# A nanobody interface on a Streptosporangiales carrier domain

The target was a carrier domain-containing protein from Streptosporangiales, and the sequence used may represent a single domain. The site combined helical faces and adjoining loops, with hydrophobic side chains set among charged ones.

Target sequence: MTELTQRLVAFIQDNLVLDGDDIKVDETTPLLVSGLLDSLRTARLLNFLRKDVGVPVPAAKLDPENFKDVATIVAMVRELESV

Starting nanobody (VHH) sequence: EVQLVESGGRLVRTGGSLRLSCAASGLTSPYYVMSWFRQAPGKEREVVADIESLDGRTWHADFVKGRFTISRDNAKNTVYLQMNSLKPEDTAVYYCARQEFSRGDILQHWGQGTQVTVSS

Residues are numbered sequentially along each chain, not by an antibody scheme, and every change was made in the binder. All structures and shifts in binding were computational predictions, with none checked by experiment. Each mutant was compared with the parent sequence, the best design up to that point.

## 1. D105Y

D105 in CDR3 only grazed target L32 and P64. Tyrosine was predicted to be severely damaging and was not retained. The mutant could not be placed reliably on the target, and the sparse original contacts did not explain so large an effect.

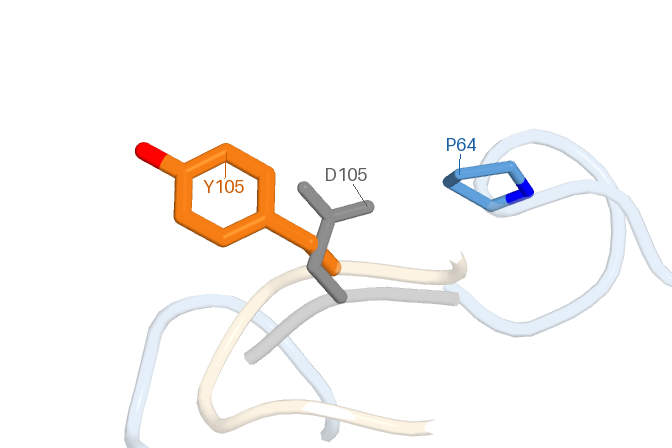
D105Y near target P64, with the old side chain gray, the new one orange and target residues blue. Each close-up shows one of several predicted models, with close polar atoms joined by dashes; some don't hold up in repeat predictions, and the text doesn't count them.

## 2. R57S

R57 in CDR2 lay against target R50, close to the positive charges of both R50 and K51. The mutant outperformed in silico and became the parent sequence. S57 hydrogen-bonded to target K51, and binder E52 gained a hydrogen bond to target N47. Relief of charge repulsion was the likely benefit.

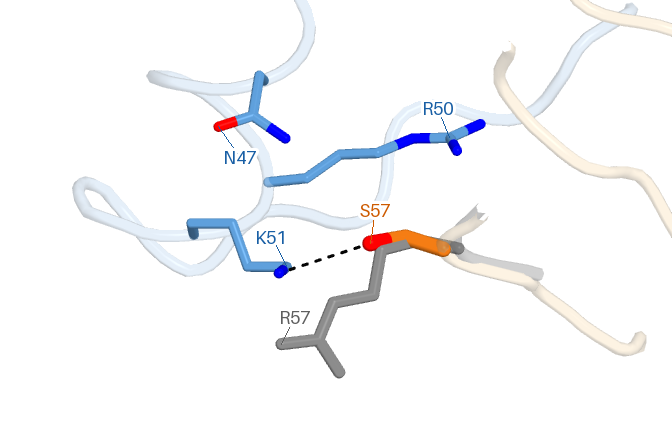
R57S beside target N47, R50 and K51.

## 3. S57D/F101L

S57 bonded to target K51, while F101 in CDR3 covered the target helix at S39, T42, A43 and L46. A much weaker binder was expected. Although D57 formed a salt bridge with K51, L101 fell short of L46, and binder E52 lost its bonds to target N47 and R50. These losses may have outweighed the new ion pair.

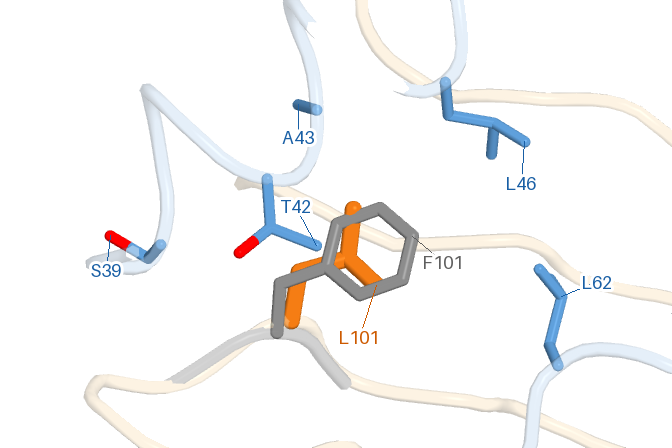
F101L against target S39, T42, A43 and L46.

## 4. V33I/S35G/L54F

In CDR1, V33 touched target L62 and S35 brushed target A59; in CDR2, L54 rested on target R44 and N47. The combination underperformed badly in silico. I33 kept its contact, G35 had no steady partner and F54 added target A43. Binder R103 and I106 lost some packing, suggesting that the disturbance reached CDR3.

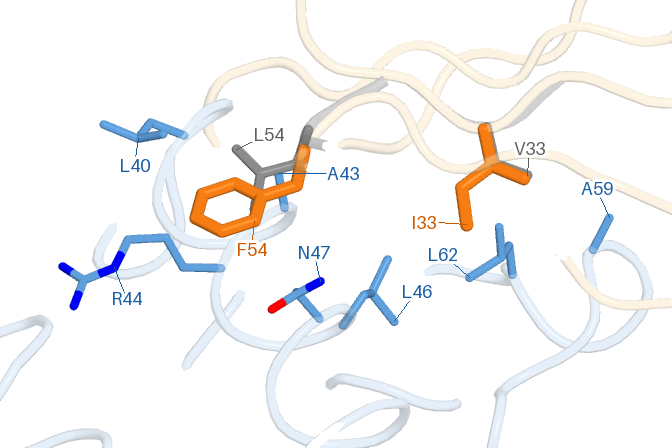
L54F and V33I with target A43, R44, N47 and L62.

## 5. S35R/F101Y

S35 lay at the fringe of target A59, and F101 sat on the target helix from S39 to L46. Together the changes were predicted to be highly damaging, and no dependable complex emerged. Either larger, polar side chain might have crowded the interface.

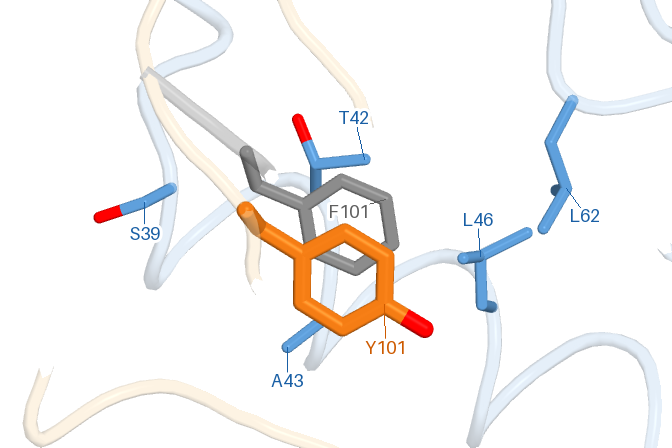
F101Y near target S39, T42, A43 and L46.

## 6. F101M/S102R/I106F

In CDR3, F101 covered the same helix, S102 skimmed target L37 to S39, and I106 nestled among target T42, L62, D63, P64 and F67. This mutant was expected to bind far more weakly. M101 and F106 kept the same partners, but the backbone hydrogen bond from binder G104 to target L37 disappeared, perhaps because the loop had shifted.

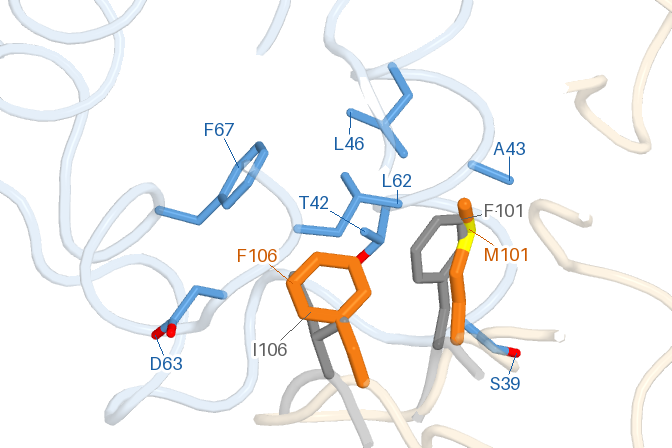
I106F and F101M among target T42, L46, L62 and F67.

## 7. D50E

D50 in CDR2 formed a salt bridge with target R50 and a hydrogen bond to the backbone of target A59. Glutamate underperformed in silico. Both bonds survived and E50 reached target P58, but binder V47 and W59 lost their packing on target A60, P56 and P58. The extra methylene may have pushed these surfaces apart.

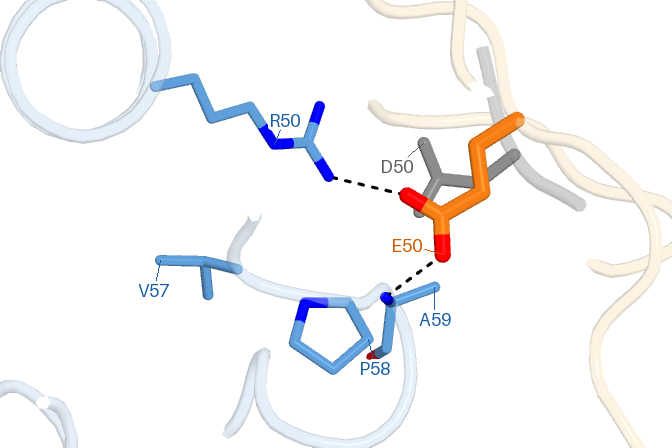
D50E beside target R50, P58 and A59.

## 8. S102T

S102 made only glancing contact with target L37, D38 and S39. Threonine was predicted to be tolerated, with no clear gain, so the parent sequence stayed. Its contacts were equally light, suggesting that the added methyl had little to press against.

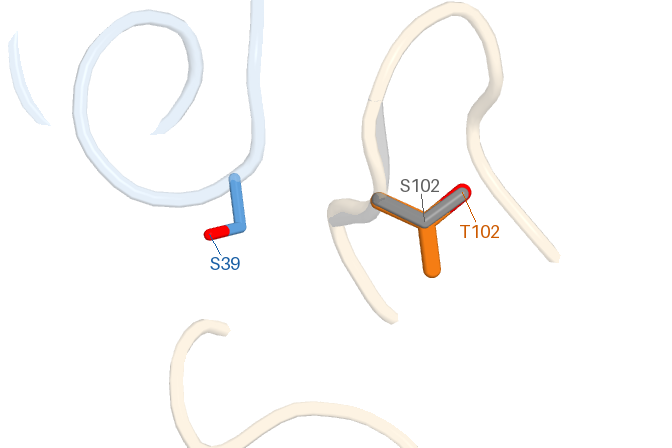
S102T next to target S39.

## 9. Y31L

Y31 in CDR1 lay across target S39, L40 and A43. With leucine, a weaker binder was expected. L31 no longer reached A43, and binder E52 lost its hydrogen bond to target N47. A broad aromatic ring probably covered this helix better.

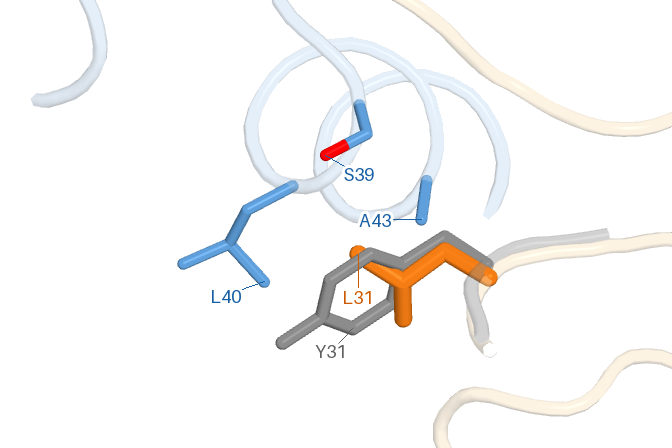
Y31L against target S39, L40 and A43.

## 10. V33I

V33, which touched target L62, was now changed alone. Isoleucine was predicted to be damaging. It still met L62, but binder D50 lost its hold on target A59, as did binder V47 on target A60. Even one more carbon appeared to displace neighboring contacts.

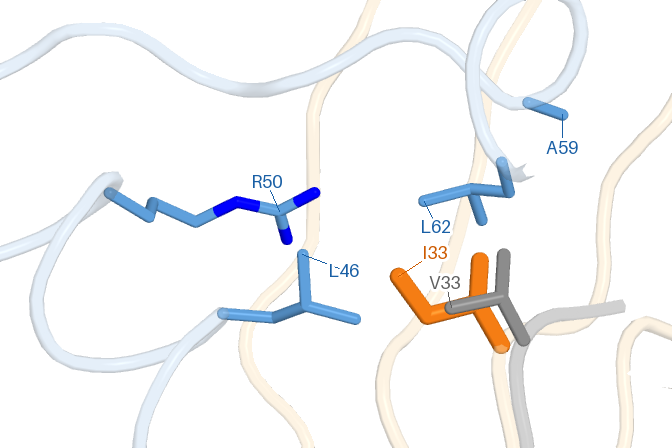
V33I among target L46, R50, A59 and L62.

## 11. Y31K/V33I/I106V

Y31 covered target S39, L40 and A43, V33 met target L62, and I106 occupied the patch around target P64 and F67. The mutant greatly underperformed in silico and had no credible binding geometry. Reduced hydrophobic packing may have compounded the cost of V33I.

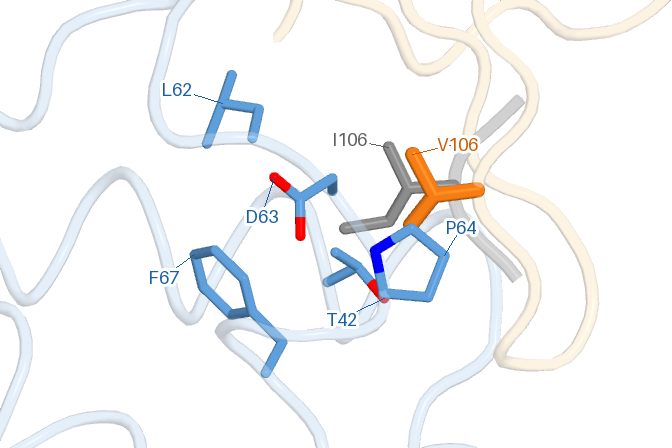
I106V, laid onto the earlier design's pose, near target L62, P64 and F67.

## 12. Y31L/Q99R

Y31 rested on the target helix, and Q99 in CDR3 leaned on target L62. Far weaker binding was expected, and the complex could not be modelled with confidence. Because Y31L alone had cost less, arginine probably added to the harm, perhaps by placing charge against a hydrophobic surface.

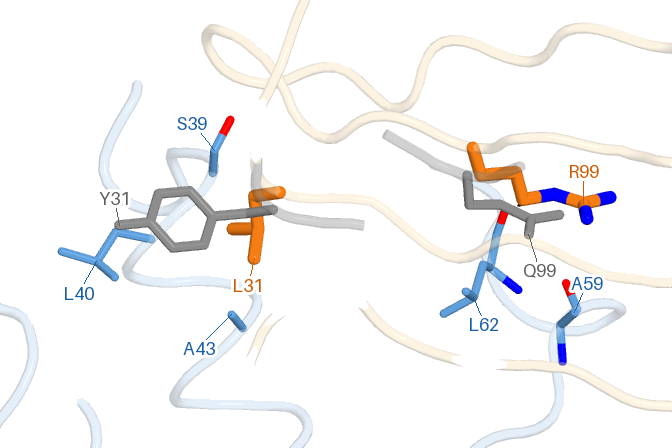
Y31L and Q99R with target S39, L40, A43 and L62.

## 13. E52N

E52 in CDR2 hydrogen-bonded to target N47 and formed a salt bridge with target R50. The neutral amide was predicted to be damaging. N52 scarcely reached R50, whose salt bridge with binder D50 also went, although binder D55 gained one. Losing an acid beside this basic patch was the likely cost.

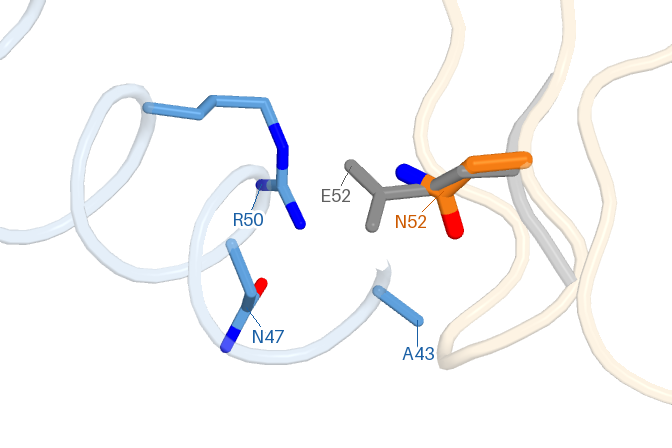
E52N near target A43, N47 and R50.

## 14. Y31F/L54E

Y31 contacted target S39, L40 and A43, while L54 lay on target R44 and N47. The pair underperformed in silico. F31 preserved the ring's contacts, whereas E54 lost R44 instead of pairing with it. Either that lost packing or the missing tyrosine hydroxyl could have been responsible.

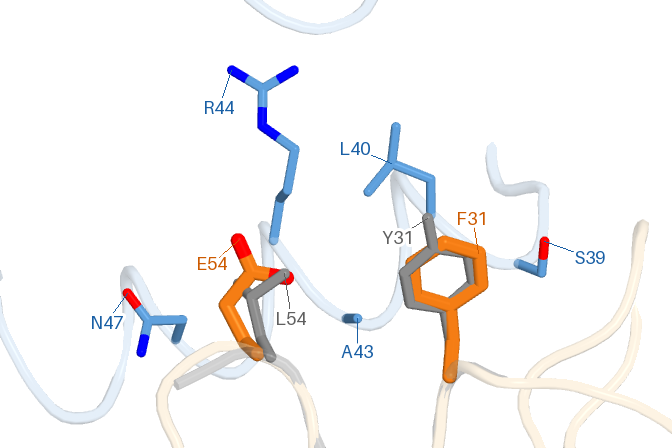
Y31F and L54E along target S39, A43, R44 and N47.

## 15. Q99I/S102T/Q108K

In CDR3, Q99 touched target L62, S102 grazed target L37 to S39, and Q108 had no lasting partner. The combination was predicted to be advantageous and became the parent sequence.

I99 packed against target L62, while K108 formed a salt bridge with target D63 and a hydrogen bond to the backbone of target A59. Binder F101 gained a backbone hydrogen bond to target S39, and binder Y31 traded target S39 and L40 for L46. T102 remained peripheral and had been neutral alone, so the gain probably came from the hydrophobic match at 99, the charge pair at 108, or both.

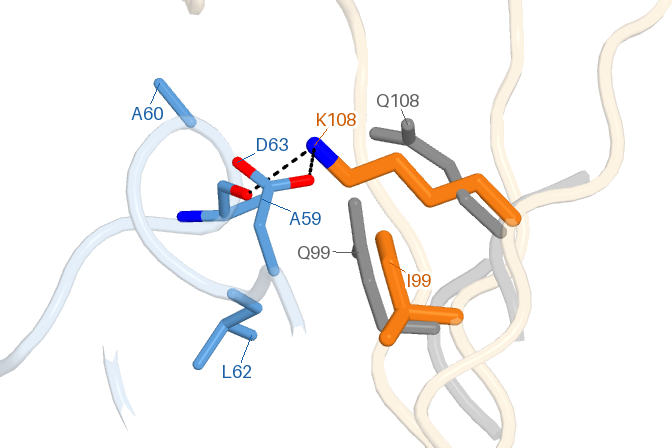
Q99I and Q108K beside target A59, L62 and D63.

## 16. P30G/S57V

In the new parent sequence, P30 in CDR1 touched target S39, and S57 hydrogen-bonded to target R50. This mutant was expected to be a stronger binder, and both changes were carried forward. V57 packed against R50, while G30 only brushed S39. Binder Y31 regained S39, and binder I99 reached target A59. Glycine may have let CDR1 settle, or valine may have suited the arginine's aliphatic stem; neither was tested alone.

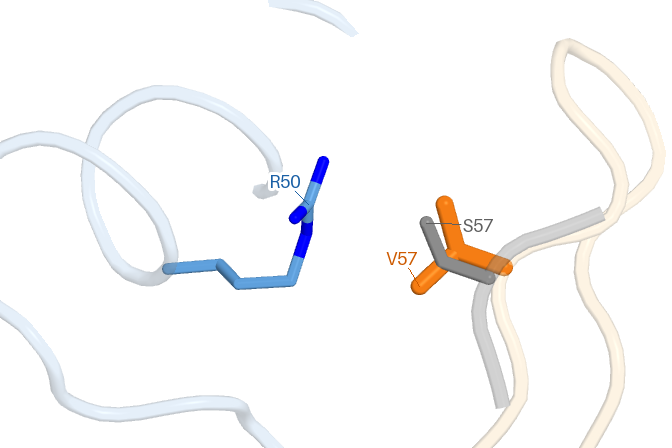
S57V against target R50.

## 17. Y31F/L54D/G104L

Y31 spanned target S39, A43 and L46, L54 now hardly met target A43, and G104 shared a backbone hydrogen bond with target L37. The changes were predicted to be strongly damaging. F31 and D54 kept the earlier contacts, but L104 exchanged the backbone bond for packing on target V33. Binder F101 and R103 also lost contacts. Distortion of CDR3 by leucine was plausible, though that change was not isolated.

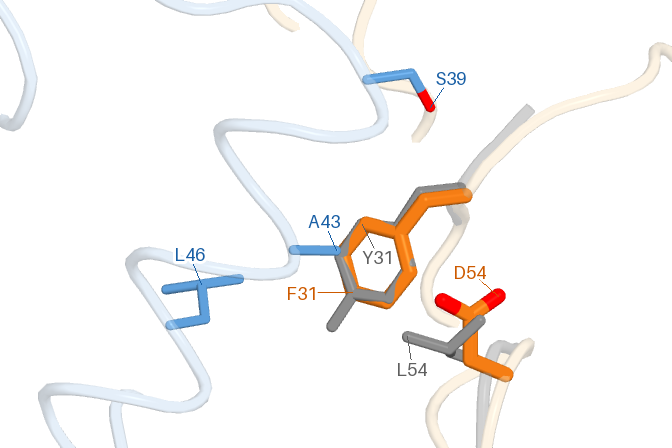
Y31F and L54D near target S39, A43 and L46.

## The resulting design and the target's preferences

Mutant 16 was the best overall and far outperformed the start in silico. It carried P30G/R57V/Q99I/S102T/Q108K.

Final sequence: EVQLVESGGRLVRTGGSLRLSCAASGLTSGYYVMSWFRQAPGKEREVVADIESLDGVTWHADFVKGRFTISRDNAKNTVYLQMNSLKPEDTAVYYCARIEFTRGDILKHWGQGTQVTVSS

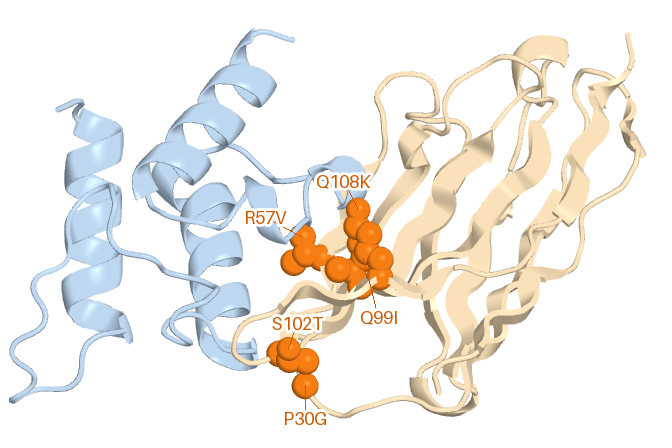
The final complex, with the target pale blue, the binder pale orange and side chains that differ from the start as orange spheres.

The predictions favored aromatic rings at binder positions 31 and 101, covering the target helix from S39 to L46. Binder V33, I99 and I106 supplied closely fitted aliphatic contacts around target L62, P64 and F67. Binder F37, V47 and W59, never varied, covered the target stretch from P56 to A60.

The favored polar contacts were a short acid at binder 50 for the target A59 backbone, lysine at 108 opposite target D63, and glycine at 104 bonded to the target L37 backbone, with binder R103 alongside pairing with target D38. Near target R50, a small uncharged residue at binder 57 was preferred to arginine. Glutamate was preferred to asparagine at 52, although its contacts did not persist in the final model.

The predictions disfavored lengthening binder V33 or D50, replacing Y31 with leucine, and placing tyrosine at 105. Every combination that altered F101, G104 or I106 also fared much worse, so the models supported keeping those CDR3 residues intact.